Q: The target is a thiol:disulfide interchange protein from Marinobacter: MGIFRHLTTGLIAATIAFSASAQDQWEEGKHYQRLPSEVSASSAEGIEVAEVFWYGCGYCLEFEPHVQAWKENMGEDINFVYLPAPMNRAAAEHAKAFYAVEALDAREKTHDAFYQALAAERQDLSSASDLADFVAEYGVDREAFLKAFNGFGVKAQTQRAMSVLRGAQVRGTPTVLVAGKYRTSPSMAGGYEEALAVVDYLVEKERGEGAQ

The starting minibinder is: MKKLLKELKEFKEDFEPFLEFLKKKTKDEEFIKKSKKLFKKQYDELEKNGGKISEEVYEETEDFIEELLKKVKGAEMFQFLFMPVYIAYEENR

Predicted complex (target, then binder):
Amino acid sequence: MGIFRHLTTGLIAATIAFSASAQDQWEEGKHYQRLPSEVSASSAEGIEVAEVFWYGCGYCLEFEPHVQAWKENMGEDINFVYLPAPMNRAAAEHAKAFYAVEALDAREKTHDAFYQALAAERQDLSSASDLADFVAEYGVDREAFLKAFNGFGVKAQTQRAMSVLRGAQVRGTPTVLVAGKYRTSPSMAGGYEEALAVVDYLVEKERGEGAQ
Amino acid sequence: MKKLLKELKEFKEDFEPFLEFLKKKTKDEEFIKKSKKLFKKQYDELEKNGGKISEEVYEETEDFIEELLKKVKGAEMFQFLFMPVYIAYEENR
Repeated sequence: MGIFRHLTTGLIAATIAFSASAQDQWEEGKHYQRLPSEVSASSAEGIEVAEVFWYGCGYCLEFEPHVQAWKENMGEDINFVYLPAPMNRAAAEHAKAFYAVEALDAREKTHDAFYQALAAERQDLSSASDLADFVAEYGVDREAFLKAFNGFGVKAQTQRAMSVLRGAQVRGTPTVLVAGKYRTSPSMAGGYEEALAVVDYLVEKERGEGAQ
Repeated sequence: MKKLLKELKEFKEDFEPFLEFLKKKTKDEEFIKKSKKLFKKQYDELEKNGGKISEEVYEETEDFIEELLKKVKGAEMFQFLFMPVYIAYEENR
């Protein structure tokens, strides 16, 4: 009856062929870009994956089902963040609306509705009053929305979103920021699924750095 | 100062493809001329004023974006083009 080390097992099959294949495919400067300096869209823990979007963006609307499917299978170590792009006055009002409904725990009720109204139907919803009337159709209290929309918290979140966009050199939507260090997009990656494969690759890259 | 000059160069480089896009998508020569004139105002103010923009040029820019998106199909791919103007105004008011 020999003494044996219970810890000597399980080192052999750890090599993952699928990760090598994915890494060979995705090139810095082509499918993704390292940012000039790190940014942060959120103070939460985990590997940050931030989707830069605008509710008036048709490509963002098309990307949505791919993002939602990806989120269902993302790791618990991922902090997914929606980052509305306030790149002009109308888009800034839409970003404030996003943060206002998020503050009211109403993002799930309104997220698709905003995309359908603004990107698909091209409704002109950019005033606080029009946006308040709109979200009321989806069960969001009009006066609570206006209070949040005009509040300091929503203003600060929108200003932070602009700062992140600038620091990340975002030039279009949809864009995905990974770990505050990289950006990619469907156009850079060559498609919606390709963009999310690049995101997975960059998440794995960040996990490797965190293990050290 | 070097950062501003780089940002201005990038802004000008981004405008060139947009101008070519407009020429393909519309025959409204006055709208194309308006676009070029507005860009010159934006560029000159950002350069002259160290990255600041007047309220007058800011409002003209926002009005132009509204008109562009209503008038020209596919223009949404250029929605970030004037972000340097928006940032310059919002950061200095």

A: All structures and binding effects here are model predictions, so experiments might show something different.

Q: The first candidate is F80Y, in the binder's fourth helix. F80 rests against the target's A85, M87, L165 and V170 through T173. Would the variant lose its grip?

A: Yes, its predicted grip loosens sharply, and no reliable bound arrangement emerges. Tyrosine adds only a hydroxyl, so this largely nonpolar site probably has trouble accommodating the extra polar group.

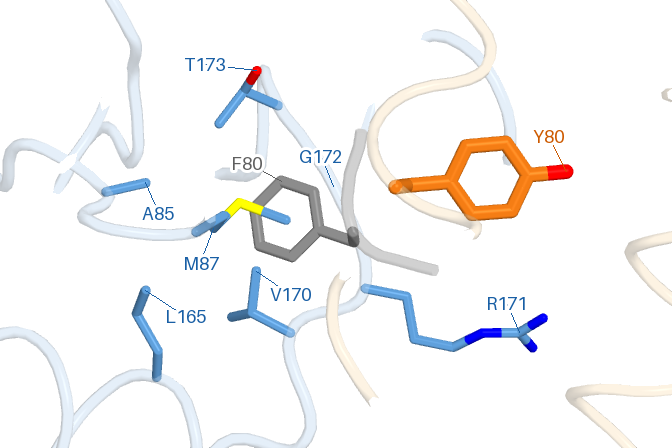
F80Y, with the old side chain gray, the new one orange, and target residues including M87, L165 and V170 blue. Only one of the repeated predictions is pictured each time, with dashes for its possible hydrogen bonds; the discussion ignores those that don't recur across predictions.

Q: What does F80Y do to affinity when paired with E91D? Binder E91, on the same helix, forms a salt bridge with target R166.

A: The pair greatly lowers predicted affinity, again leaving the binder's placement uncertain. F80Y does that alone, so the effect of the shorter acid cannot be read.

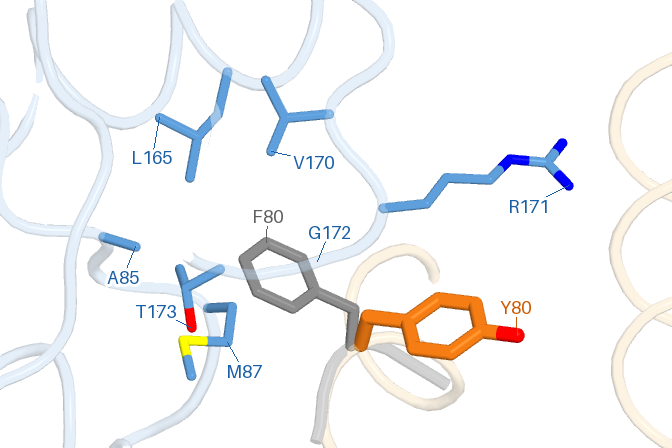
F80Y, laid onto the earlier design's pose, near target M87, L165 and V170.

Q: Binder M83, also in helix four, touches target M87. Which way does M83F shift affinity?

A: Upward, by prediction, making this the running best. F83 keeps target M87 and reaches M162 and L165, so the broad ring probably covers this hydrophobic patch more fully. Binder D63 also gains a salt bridge to target R89.

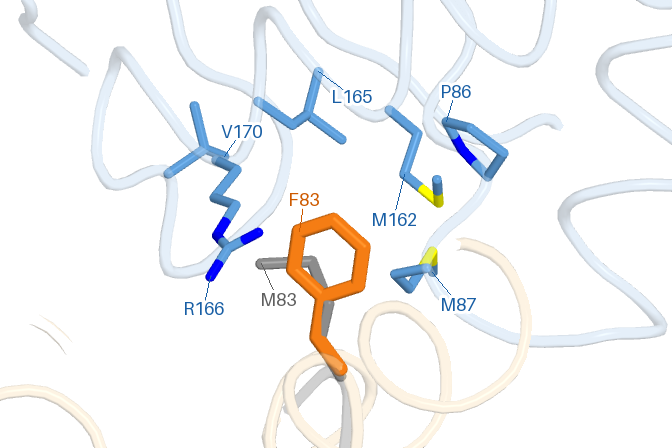
M83F beside target M87, M162 and L165.

Q: Binder D14, in helix one, pairs with target R171, while E62, in helix three, lies against target R89 and hydrogen-bonds to its backbone. How does D14Q with E62F compare with the running best?

A: It falls short in predicted affinity. Binder F62 sits against target N88 and R89 without the hydrogen bond, and neutral Q14 only grazes target R166 and R171. Either lost polar link could be responsible.

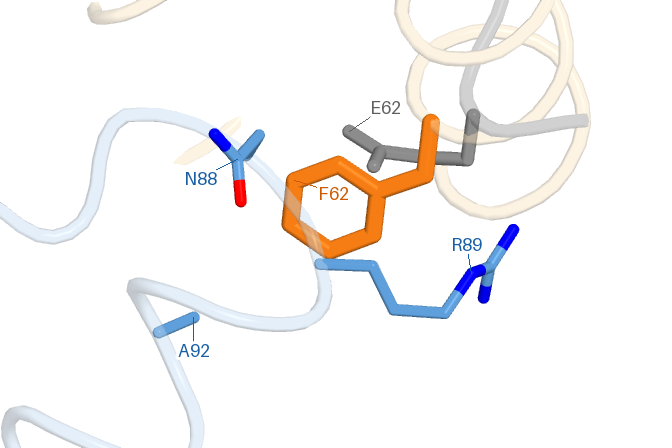
E62F beside target N88, R89 and A92.

Q: In binder helix four, E76 forms a salt bridge with target R122, and Q79 touches target W54 and M87 and hydrogen-bonds to T173. Would E76D with Q79M loosen the grip?

A: No, the modelled grip tightens, and both replacements carry forward. Binder D76 trades its bridge for contact with target W54 and a hydrogen bond to the G58 backbone. M79 gives up its hydrogen bond but stays on target W54 and M87, plausibly suiting those greasy neighbors. Neither replacement can be credited separately.

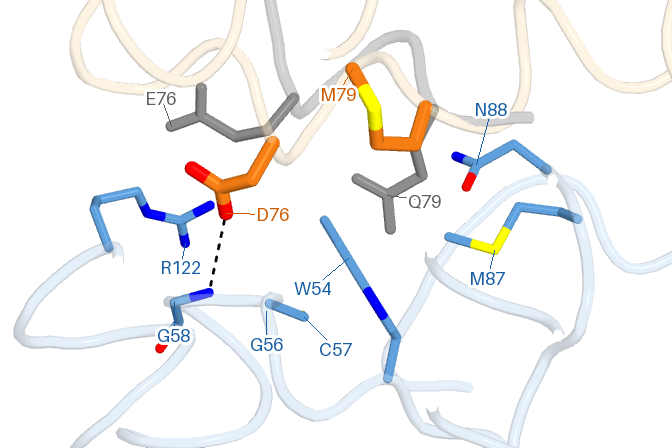
Q79M and E76D near target W54, G58, M87 and R122.

Q: What do E62D, D63W, I65V and F83Y together do to affinity? Binder E62 holds the backbone of target R89, D63 skims R89, I65 touches N88, and F83 covers M87, M162, L165 and R166.

A: They lower predicted affinity drastically, with no dependable docking. A hydroxyl on the hydrophobic patch may be costly, but so may the helix-three changes.

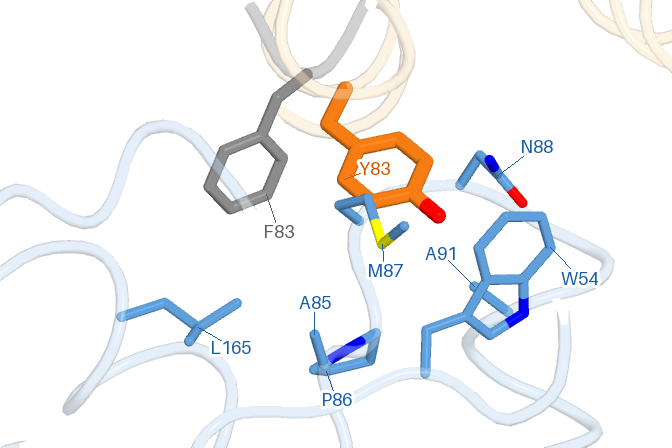
F83Y, laid onto the earlier design's pose, near target P86, M87 and L165.

Q: Next come E10Q, E62Q, M77T and Y86H. Binder E10 grazes target R171, E62 holds the R89 backbone, M77 touches Y59, and Y86, in helix four, lies against M87, N88, R89 and M162. Which direction does affinity move?

A: Upward; it likely rises, and this becomes the running best. Binder Q10, Q62 and T77 keep their predecessors' contacts. H86 lets go of target R89 and M162, keeps M87 and N88, and hydrogen-bonds to the P86 backbone. That bond may help, though the replacements share the result.

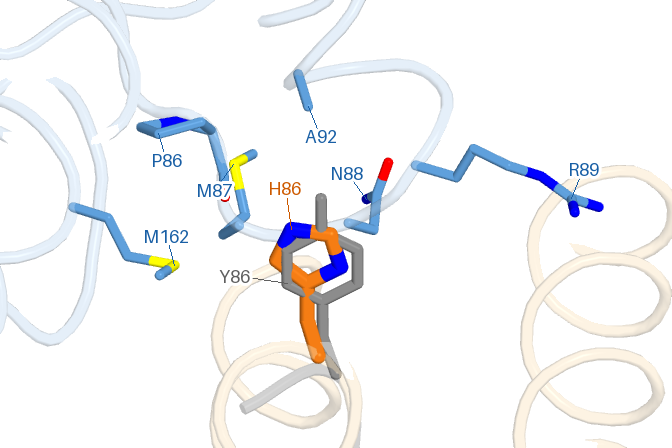
Y86H beside target P86, M87 and N88.

Q: Binder E91 still pairs with target R166. How does E91S measure against the running best?

A: Its predicted affinity matches closely, and E91 stays. Serine hardly reaches target R166, suggesting that this bridge contributes little, perhaps because water competes for the charges.

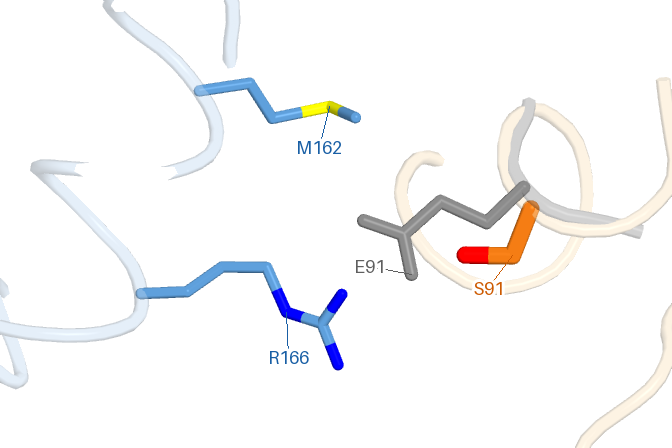
E91S near target M162 and R166.

Q: Binder E59, in helix three, forms a salt bridge with target R89. Would E59D weaken the hold?

A: No, the computed hold stays about the same, and the replacement is not kept. Aspartate preserves the bridge, so the flexible arginine apparently accommodates either length.

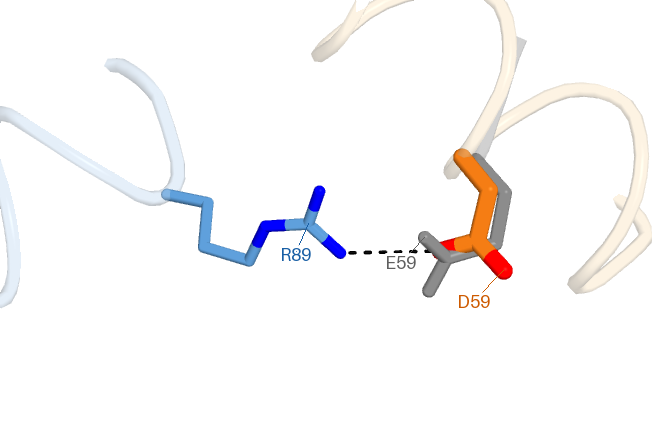
E59D beside target R89.

Q: Binder F80 still sits among target A85, M87, L165 and V170 through T173. What does F80I do to affinity?

A: Nothing meaningful; predicted affinity holds steady, and F80 stays. Isoleucine retains target M87 and V170 through G172, though binder H86 loses its backbone bond. A nonpolar side chain seems sufficient here, even without a ring.

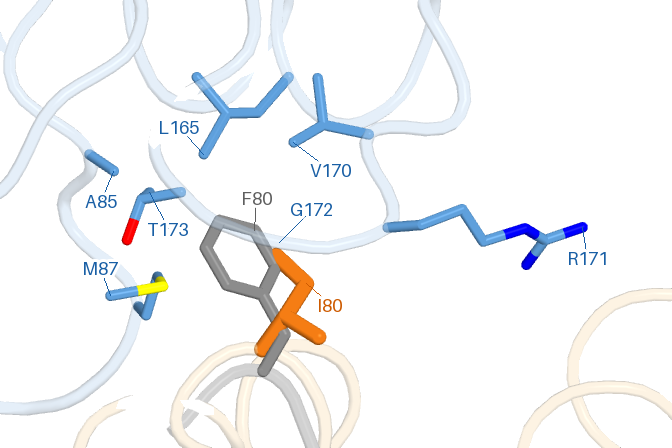
F80I among target M87, V170, R171 and G172.

Q: From those same F80 contacts, which way does F80Y shift affinity in the present running best?

A: Downward; it likely drops. This time a bound arrangement remains, but binder Y80 touches only target M87, R171 and G172, and binder M79 slips off M87. Since isoleucine also sheds contacts without a penalty, the hydroxyl is the likelier problem.

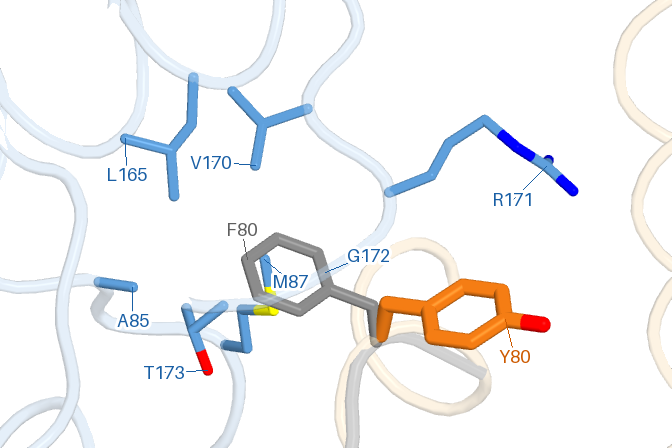
F80Y among target M87, L165, R171 and G172.

Q: How does a candidate with E7G, Q62W, F83L and E91L compare? Binder E7, in helix one, and E91 pair with target R166, Q62 bonds to the R89 backbone, and F83 covers the patch around M87 and M162.

A: It falls far short in the predictions, with no trustworthy placement. Both acids facing target R166 disappear, position 83 shrinks, and glycine can destabilize a helix, so the cause is unresolved.

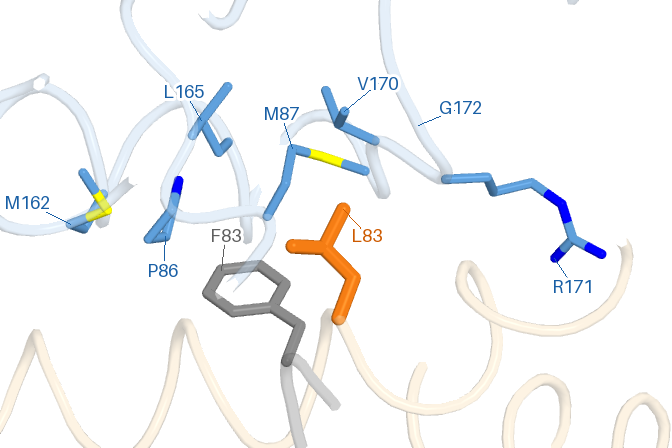
F83L near target M87, M162 and L165.

Q: Binder H86 bonds to the backbone of target P86 and touches M87 and N88. Would H86N lose grip?

A: Yes, the expected grip loosens. Asparagine keeps those same contacts, so they do not explain the drop. Binder F83 does lose target R166, hinting that the histidine ring helps seat the helix.

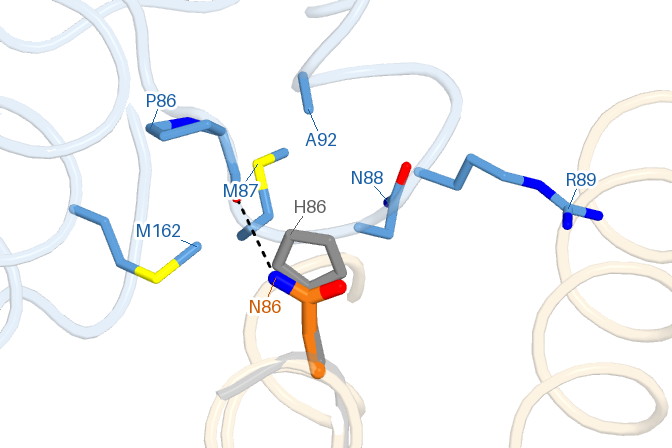
H86N beside target P86, M87 and N88.

Q: What do Y58W, Q62M, L69A and F83E do to affinity? In binder helix three, Y58 brushes target R89, Q62 bonds to its backbone, and L69 touches W54. Binder F83 covers the hydrophobic patch.

A: They lower predicted affinity steeply, and no convincing complex forms. Burying a charge against target M87, M162 and L165 would be expensive, although the other replacements remove contacts or add bulk too.

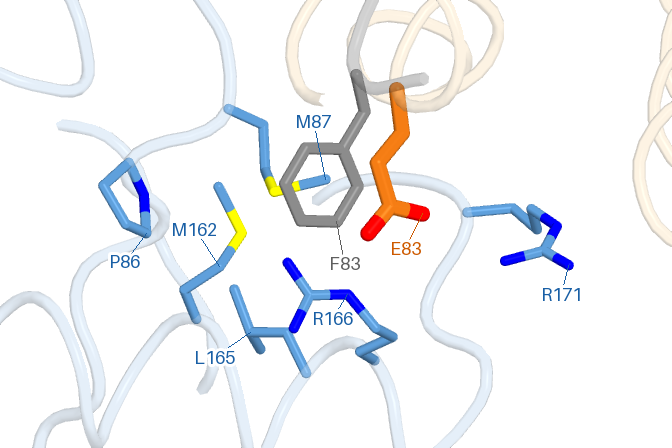
F83E near target M87, M162, L165 and R166.

Q: With binder H86 bonded to target P86 and binder E91 paired with target R166, which way do H86T and E91W move affinity?

A: Far downward, as modelled. Binder T86 bonds to the backbone of target M87 instead and touches M162, while W91 lies on target M162, S163 and R166. Binder F83 again loses R166. Since serine is tolerated at 91, the missing histidine or tryptophan's bulk seems a better explanation than the lost bridge.

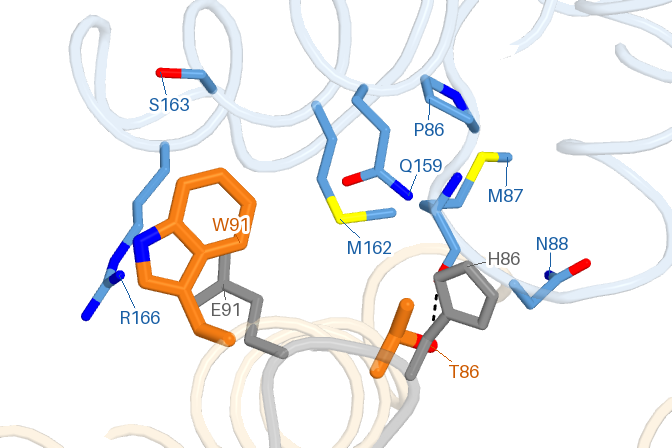
H86T and E91W near target M87, M162, S163 and R166.

Q: Binder I65 touches target N88, and F80 occupies its site by target L165 and V170. How does I65V with F80Y compare with the running best?

A: Its predicted affinity is far lower, and its placement is unreliable. Tyrosine already hurts alone, and the smaller valine may remove further support.

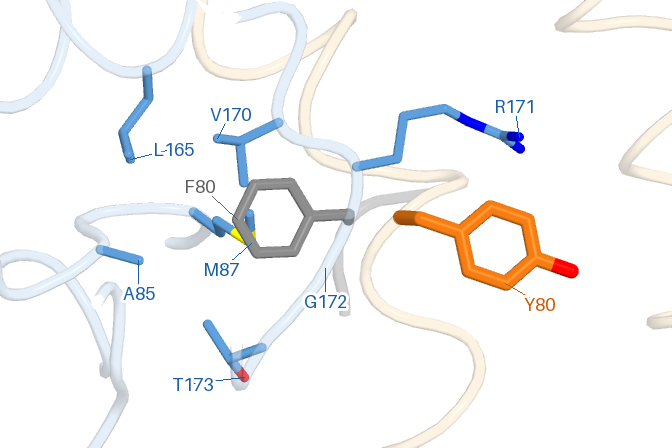
F80Y near target M87, L165 and V170.

Q: Binder L69 leans on target W54, while F82, in helix four, just brushes target M87. Would L69I with F82W loosen the grip?

A: No, the predicted grip is about the same, and neither is kept. Binder I69 retains W54 and adds target R122, while W82 remains marginal. Binder D63 and D76 gain salt bridges to target R89 and R122, respectively, with no evident benefit.

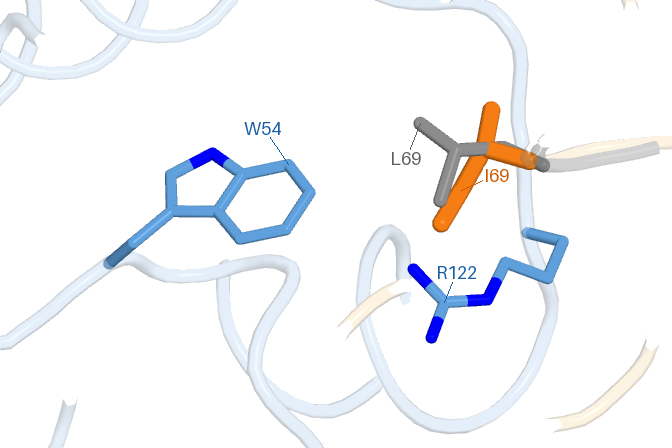
L69I beside target W54 and R122.

Q: What do Q10D, L69V, F80Y and E91L do to affinity? Binder Q10 grazes target R171, L69 touches W54, F80 sits by L165 and V170, and E91 pairs with R166.

A: They lower predicted affinity greatly. Binder Y80 now contacts only target R171, with a hydrogen bond. D10 still grazes R171, V69 scarcely reaches target W54, and L91 has no steady partner. Lost nonpolar packing probably contributes, but no single replacement is isolated.

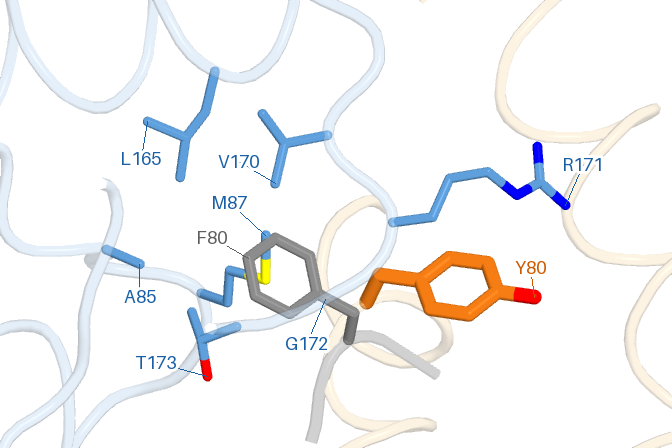
F80Y near target M87, V170 and R171.

Q: Which design is best overall?

A: The one carrying E10Q, E62Q, E76D, M77T, Q79M, M83F and Y86H, predicted to bind far better than the start, with a confidently modelled interface: MKKLLKELKQFKEDFEPFLEFLKKKTKDEEFIKKSKKLFKKQYDELEKNGGKISEEVYEETQDFIEELLKKVKGADTFMFLFFPVHIAYEENR

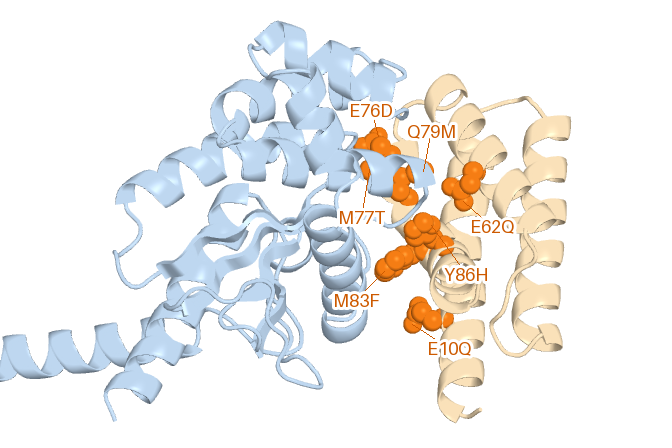
The final complex, with the target pale blue, the binder pale orange, and side chains that differ from the start as orange spheres.

Q: What does this target want from a binder?

A: The predictions favor a hydrophobic center on binder helix four: phenylalanine or isoleucine at 80, by target M87 and V170, and phenylalanine at 83, over target M87, M162 and L165. At binder 86 they prefer histidine to asparagine, though both bond to the target's P86 backbone.

With less certainty, they favor binder D76 and M79 together near target W54, leucine or isoleucine at 69, and a hydrogen-bonding side chain at 62 for the target's R89 backbone. Binder acids at 7, 14, 59 and 91 meet target arginines, but 59 accepts either acid and 91 tolerates serine.

The clearest thing to avoid is tyrosine at binder 80. Tyrosine, leucine or glutamate at 83 and large aromatics at 62 or 91 are also suspect, though they appear only alongside other replacements.